# Fitting a helical minibinder to a DUF3892 protein

The site on this bacterial DUF3892 domain-containing protein posed a mixed chemical problem. Its strands offered hydrophobic side chains interspersed with lysines, while the adjoining loops were polar and rich in acids. A binder had to cover the greasy surface while compensating any charged groups that it stripped of water.

Target sequence: MAKWADYLISAVRYNADHTHISQLKAHKDNDDTVGIGEVYERQAIVDAINNGTSFITVFKNSSGNWAKGQKVYVIKVQGVSYLKTVDNGKEEDNLENLPEF

Starting binder sequence: HNMTPEEELEELEEELENFFYIAKKRFKRQRKYIRELRRELKEVGDKGSPRWKELFRRLKEAKRAYVDAIANFFRSLRNLRREIREIRRRIQ

Here is the predicted structure of the unmutated complex.
Amino acid sequence: MAKWADYLISAVRYNADHTHISQLKAHKDNDDTVGIGEVYERQAIVDAINNGTSFITVFKNSSGNWAKGQKVYVIKVQGVSYLKTVDNGKEEDNLENLPEF
Amino acid sequence: HNMTPEEELEELEEELENFFYIAKKRFKRQRKYIRELRRELKEVGDKGSPRWKELFRRLKEAKRAYVDAIANFFRSLRNLRREIREIRRRIQ
Repeated sequence: MAKWADYLISAVRYNADHTHISQLKAHKDNDDTVGIGEVYERQAIVDAINNGTSFITVFKNSSGNWAKGQKVYVIKVQGVSYLKTVDNGKEEDNLENLPEF
Repeated sequence: HNMTPEEELEELEEELENFFYIAKKRFKRQRKYIRELRRELKEVGDKGSPRWKELFRRLKEAKRAYVDAIANFFRSLRNLRREIREIRRRIQ
């Protein structure tokens, strides 16, 4: 199986008042295997994307296997960086659909 | 890098679209969290219990955060729209 991205995002954690994602669970994509999930601060993911590291969301399908989600981008609004998964104006927020951990 | 006023306008209009996108997601998440807290309060039921009192405190905080987020949204929207108007005036 070809590699989907450098890292795969499987889950999110929100800040205390649930207004923003504060942490993400990401797995290294090892071509044929998915690495152990590790927890990263949102800013670490933003910095990695800005330095050329690729991220995609992943979900467990009904068979219990990982399914490919959406590519993760950085957008900036009012001087703050956010993570976004929509392309071509599609209103698809796979980050919002990820389980909480 | 030399940006024309037309390029600045395109960037600001994209920022406005992203501003609405982020606000929509934030408000939807905040409303969901408030609903979840209300459901948990109903399930616990006993208003004297420490768990009920803690959930109620979180609900009050979540509602205040939501009201504050709405106020901040309109203030920021007003600021972005003013910037766009200023650029458009320079183009015309």

All structures and binding outcomes here were computed predictions, not measurements.

The 92-residue binder met the target mainly through helix 1, with support from helix 2. Each variant was made from, and compared with, the current lead, meaning the best design up to that point. Target residues are labelled as such, and all others belong to the binder.

## 1. N18D/E61S

The bottom line on N18D/E61S was improved predicted binding. On helix 1, D18 still rested against target I75 and turned a hydrogen bond with target K84 into a salt bridge. On helix 2, E61 had lacked a steady partner, whereas S61 hydrogen-bonded to target D17. Both mutations plausibly suited the local charges, so neither could take sole credit. This variant became the current lead.

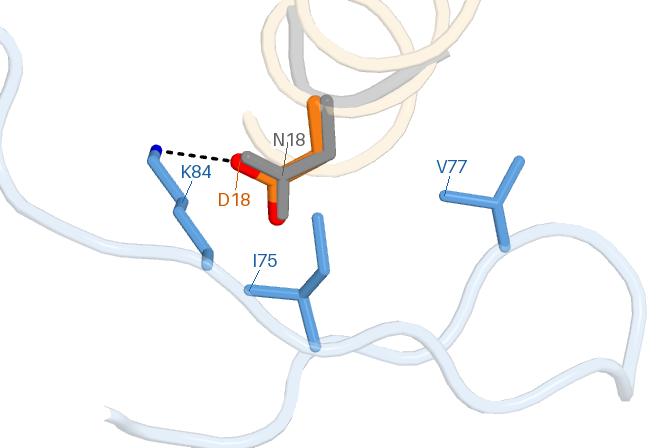
N18D beside target I75, V77 and K84, with the old side chain in gray, the new one in orange and target residues in blue. These views use one predicted model apiece and draw its polar contacts as dashes; some don't hold up in repeat predictions, and the text doesn't count them.

## 2. I22V/Y33H

With I22V/Y33H, the binder ranked alongside the current lead in predicted binding. On helix 1, the smaller V22 kept contact with target Y82 but lost target I75. H33 lay against target D17 and H18 as tyrosine had, suggesting that either ring could serve. Neither mutation was kept.

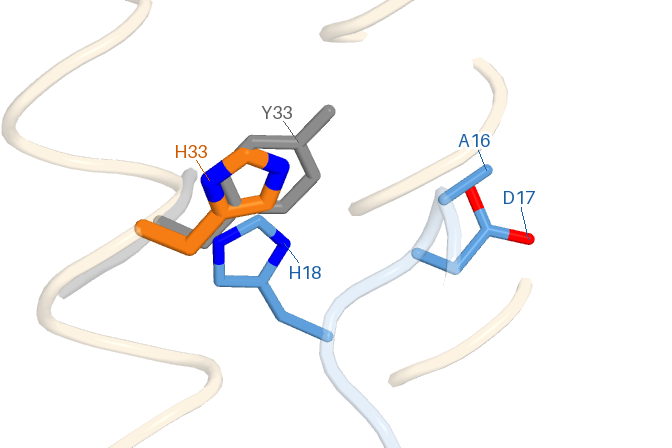
Y33H beside target A16, D17 and H18.

## 3. A65H

The A65H mutation severely compromised predicted affinity. A65, on helix 2, had nestled against target D17, but with histidine there the binder could not be placed reliably. A ring probably needed more room than this loop allowed. Alanine stayed.

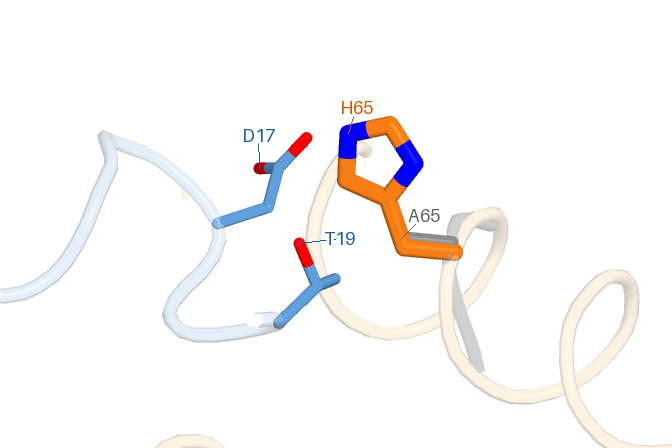
A65H laid onto the earlier design's pose, near target D17 and T19.

## 4. K25N/A69S

The binder carrying K25N/A69S outperformed the current lead in modelled binding. On helix 1, N25 preserved lysine's contact with target E96 and hydrogen-bonded to target D93, while R29 gained a salt bridge to target E96. On helix 2, S69 grazed target T19, where alanine had made no steady contact. A better arranged polar network may have been responsible, though the mutations were not tested separately. Both were carried forward.

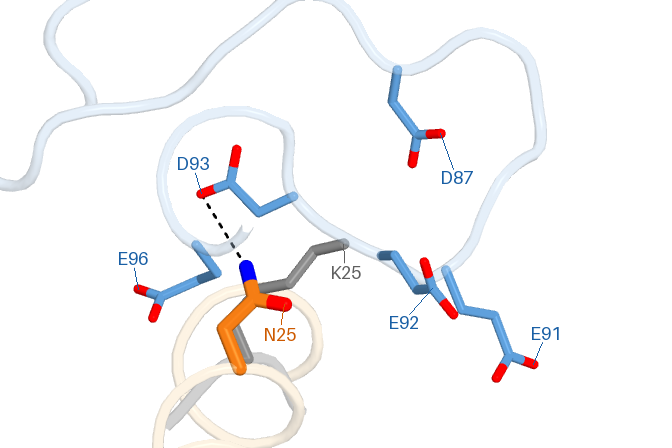
K25N among target D87, E91, E92, D93 and E96.

## 5. K28Y

For K28Y, the predicted result was poorer binding. K28, on helix 1, had no steady partner at this stage, and tyrosine only brushed target E91 and N97. K24 gained a salt bridge to target D87, but R26 lost contact with target T19. Giving up a positive charge near an acidic loop may have cost more than the ring returned. Lysine was retained.

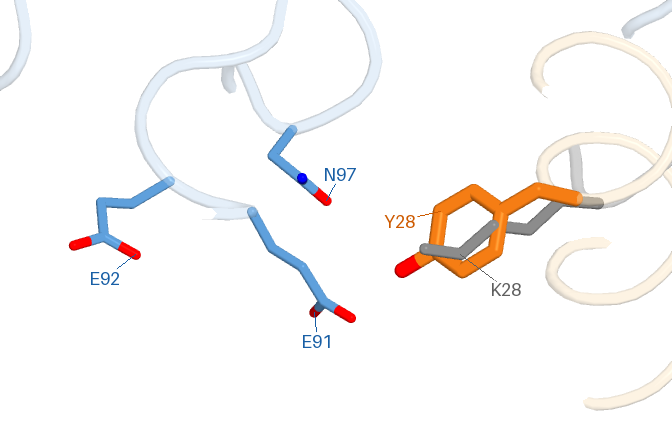
K28Y near target E91, E92 and N97.

## 6. E15Q/R29L

With E15Q/R29L, predicted binding fell far below that of the current lead. On helix 1, E15 had touched target V77 and hydrogen-bonded to the backbone of target Q78. R29 had lain against target Y14, bonded to the backbone of target H18 and T19, and paired with target E96. The variant had no dependable bound arrangement and was dropped. Leucine could not supply arginine's polar bonds, although E15Q may also have contributed.

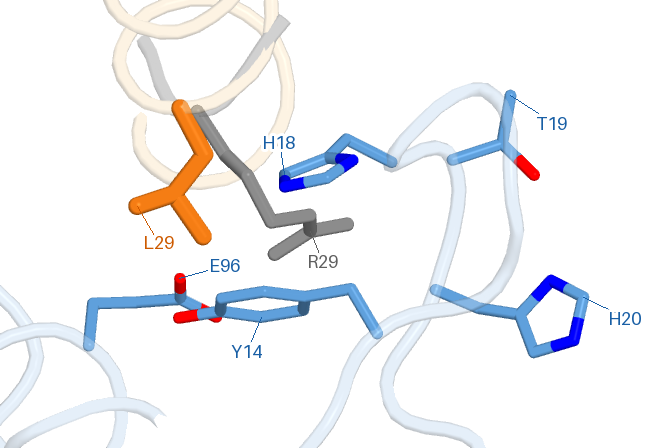
R29L laid onto the earlier design's pose, with target Y14, H18, T19, H20 and E96.

## 7. S76T

The S76T mutation boosted predicted affinity. On helix 2, serine's hydrogen bond to target Q78 gave way to light contact between threonine and target V77 and Q78, while D18 lost its salt bridge to target K84. These contacts did not explain the gain. The variant became the current lead.

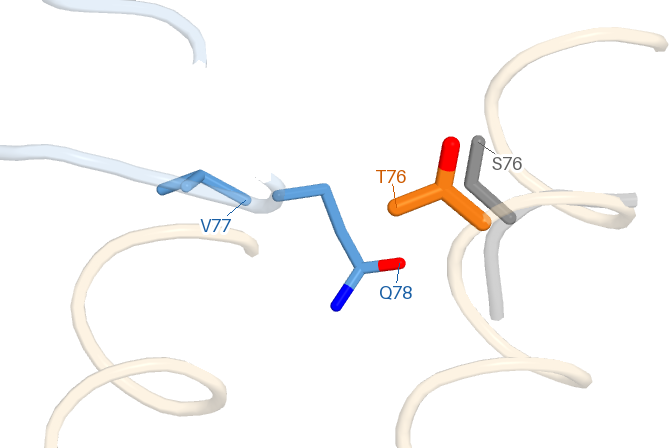
S76T beside target V77 and Q78.

## 8. A23S/Y33H

Carrying A23S/Y33H, the binder matched the current lead in computed binding. Position 23, on helix 1, made no lasting target contact with either side chain. H33 reproduced tyrosine's contacts with target D17 and H18 and its hydrogen bond to the backbone of target A16. D18 regained its salt bridge and the A62 backbone bonded to target D17, without net benefit. The current lead stood.

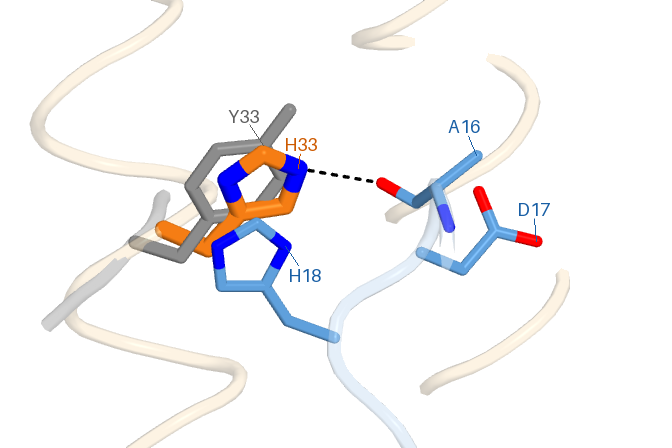
Y33H next to target A16, D17 and H18.

## 9. D18N/N79R

The verdict on D18N/N79R was much poorer predicted binding. N18 stayed against target I75 and hydrogen-bonded to target K84. On helix 2, R79 turned a glancing contact with target Q78 into a hydrogen bond, while Y33 lost its bond to target A16. Removing the negative charge near target K84 may have mattered even though the current lead lacked that salt bridge, but N79R could not be excluded. Both were discarded.

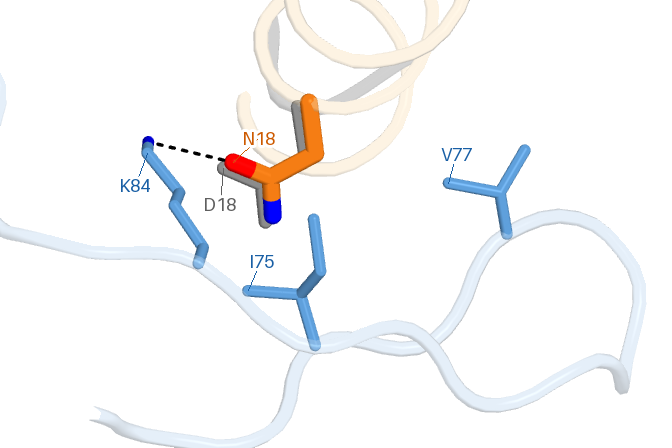
D18N with target I75, V77 and K84.

## 10. Q30K/Y33H

With Q30K/Y33H, the design was predicted to rank far below the current lead as a binder. Q30, on helix 1, had rested on target T19, next to the loop residues held by Y33. No reliable complex emerged, and the pair was dropped. Because Y33H had been tolerated in two other pairings, suspicion fell on Q30K or on the combination.

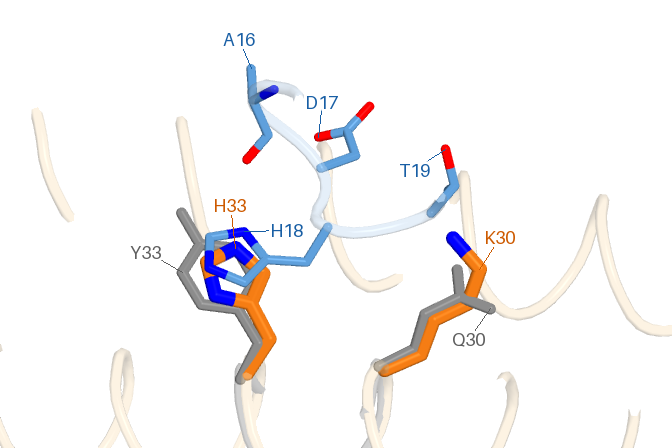
Q30K/Y33H laid onto the earlier design's pose, beside target A16, D17, H18 and T19.

## 11. Y21R/K28Y

The Y21R/K28Y mutations sharply reduced predicted affinity. Y21, on helix 1, had fitted against target K84, D87 and D93, hydrogen-bonding to target D93 and the backbone of target T85. Arginine instead put a like charge close to target K84. K28 had by now formed a salt bridge and a backbone hydrogen bond with target E91, and tyrosine lost both. Either mutation could have outweighed the contacts gained at D18 and T76, and neither was kept.

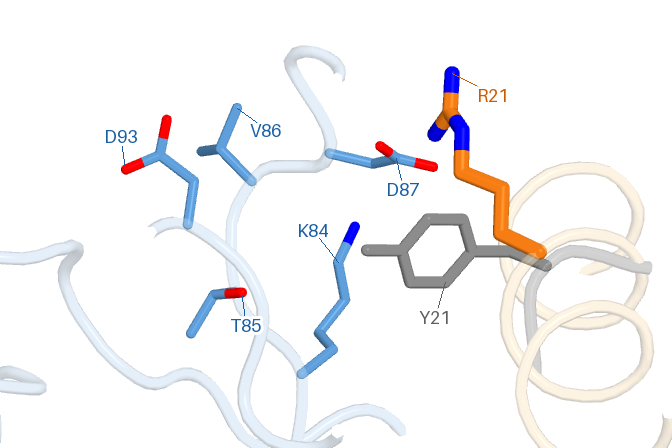
Y21R among target K84, T85, V86, D87 and D93.

## 12. D18H/D68R

The prediction for D18H/D68R came down to poorer binding. Binder H18 lay against target I75 and K84 but lacked aspartate's negative charge. Y21 lost its hold on target D93, although N25 gained a hydrogen bond to target N94. On helix 2, R68 just reached target D17, where D68 had had no steady contact. The current lead was unchanged.

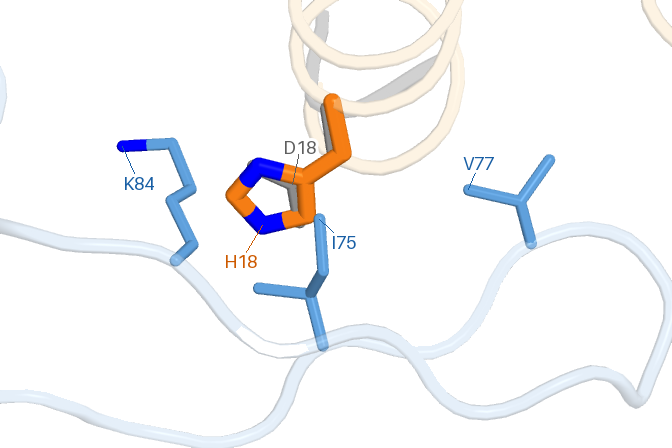
D18H beside target I75, V77 and K84.

## 13. E15K/A65G

With E15K/A65G, the binder ranked far behind the current lead in modelled binding. K15 bonded to the backbone of target K76 in place of target Q78, and G65 skimmed target T19 where alanine had met target D17. The binder shifted, separating Y21 from target D93 and breaking the bond from R29 to target H18. Charge reversal and a helix-loosening glycine were both plausible causes. The pair was rejected.

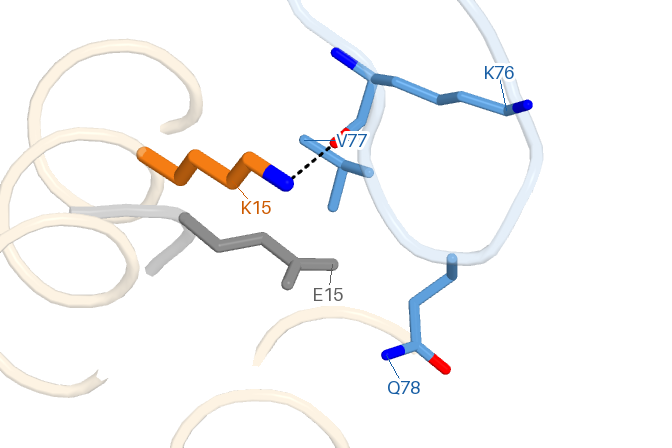
E15K near target K76, V77 and Q78.

## 14. E15Y/K28Y

Together, E15Y/K28Y greatly weakened predicted affinity. The tyrosines replaced the glutamate that had bonded to target Q78 and the lysine that had paired with target E91, and the binder's placement became uncertain. K28Y had already hurt on its own in an earlier lead, so E15Y could not take all the blame. Neither was adopted.

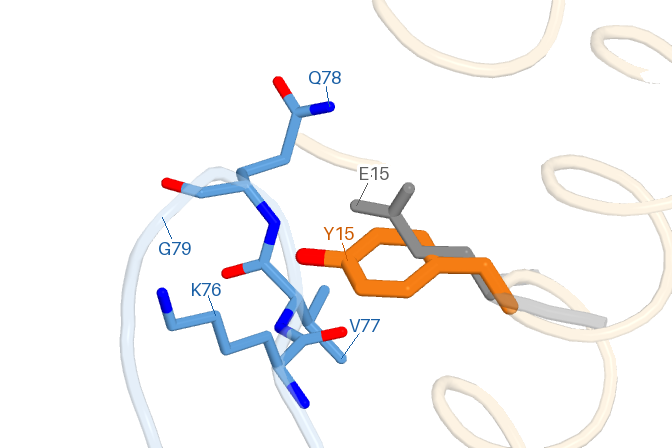
E15Y laid onto the earlier design's pose, with target K76, V77, Q78 and G79.

## 15. S61R/E83K

The binder bearing S61R/E83K underperformed the current lead in predicted binding. R61 replaced serine's hydrogen bond to target D17 with a salt bridge, and D18 again paired with target K84. However, Y33 lost its contacts with target A16 and D17, and K83, on helix 2, only grazed target Q78, to which glutamate had hydrogen-bonded. The added charge pairs apparently did not cover these losses, and the variant was set aside.

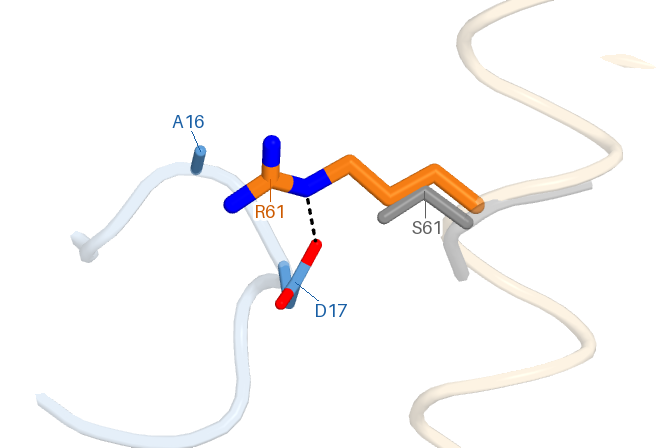
S61R beside target A16 and D17.

## 16. N25Y/A65R

The bottom line on N25Y/A65R was far poorer predicted binding. Compact residues had fitted at both sites, N25 against target D93 and E96, and A65 against target D17. Enlarging both left no trustworthy bound model. Crowding at position 65 would agree with A65H, though tyrosine's share remained unknown. Both mutations were dropped.

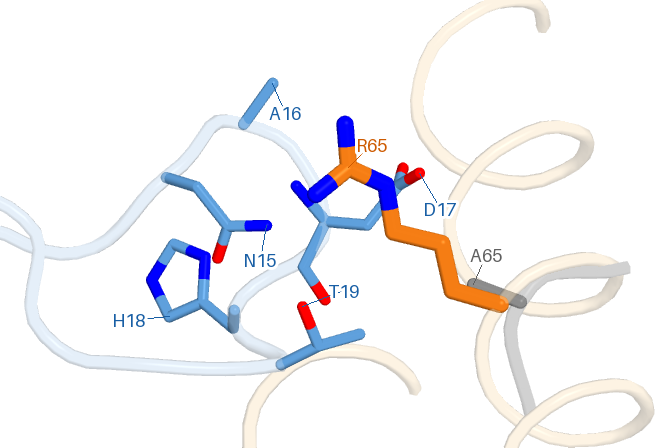
A65R laid onto the earlier design's pose, along target N15 through T19.

## 17. D18H

With D18H alone, the binder fell far short of the current lead in computed binding. Histidine again touched target I75 and K84, Y21 again lost target D93, and N25 lost contact with target E96. The larger, non-acidic side chain seemed to unsettle contacts further along helix 1. The milder loss in variant 12 suggested that D68R had partly compensated there. Aspartate stayed.

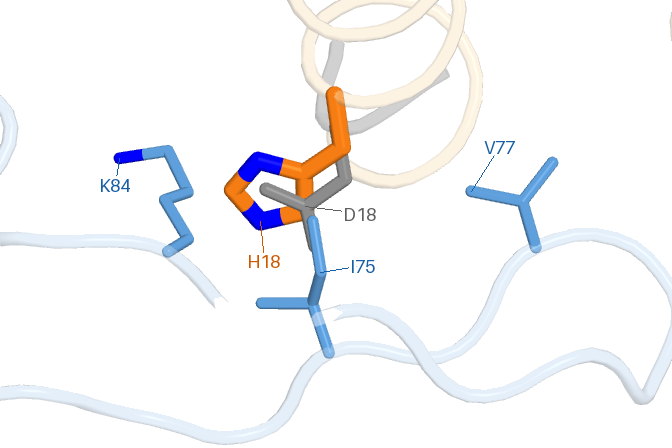
D18H with target I75, V77 and K84.

## 18. E15D

The E15D mutation strongly compromised predicted affinity. Aspartate kept the charge but only brushed target K76 and V77, losing the hydrogen bond to the backbone of target Q78. Y21 lost its bond to target D93 and N25 its contact with target E96, despite gains at D18 and T76. Since aspartate is one methylene shorter, reach appeared to matter here. Glutamate was retained.

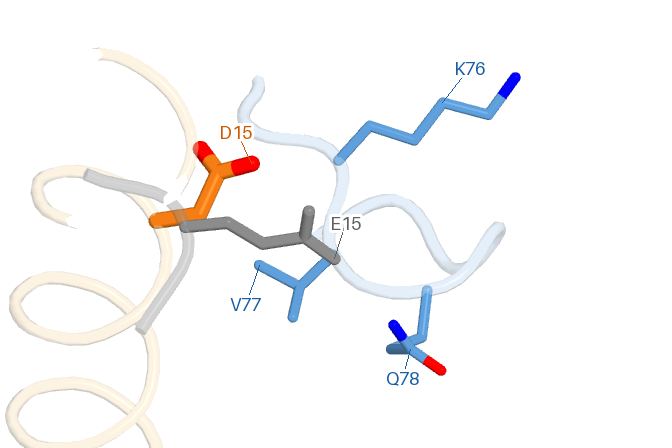
E15D beside target K76, V77 and Q78.

## The final design and what the predictions favored

Variant 7 was the best design, carrying N18D/K25N/E61S/A69S/S76T. Its predicted binding was far better than that of the starting design, and its interface was modelled with confidence.

Final binder sequence: HNMTPEEELEELEEELEDFFYIAKNRFKRQRKYIRELRRELKEVGDKGSPRWKELFRRLKSAKRAYVDSIANFFRTLRNLRREIREIRRRIQ

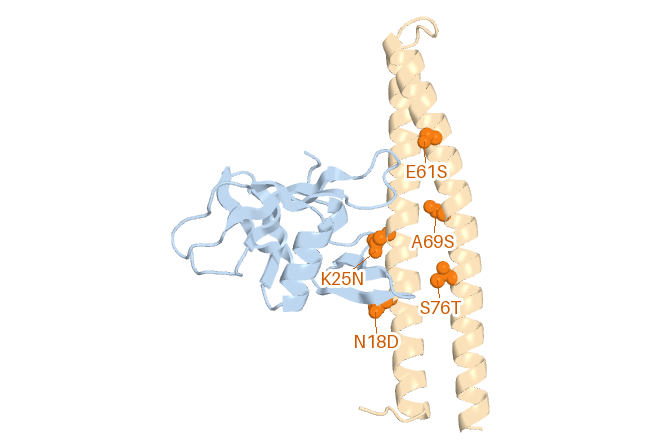
The final complex, with the target in pale blue, the binder in pale orange and side chains that differ from the start as orange spheres.

The predictions favored a helix 1 that covered target I75, V77 and Y82 with hydrophobic F19 and I22, accompanied by two acids: glutamate at 15, long enough to reach the backbone of target Q78, and aspartate at 18, near target K84. Y21 and N25 supplied hydrogen bonds to target D93, while positive K28 and R29 paired with target E91 and E96.

Around target D17 through T19, the favored set was glutamine at 30, tyrosine or histidine at 33, serine at 61 and a small alanine at 65. Near target Q78, threonine was preferred to serine at 76, with L80 providing packing and E83 a hydrogen bond.

The clearest things to avoid were bulk at 65, a shorter acid at 15, histidine at 18 and tyrosine at 28. Paired mutations also argued, less directly, against positive charge at 15, 21 or 30 and against replacing R29. Acidic as the target's loops were, the predictions favored side chains of suitable length and size over added positive charge.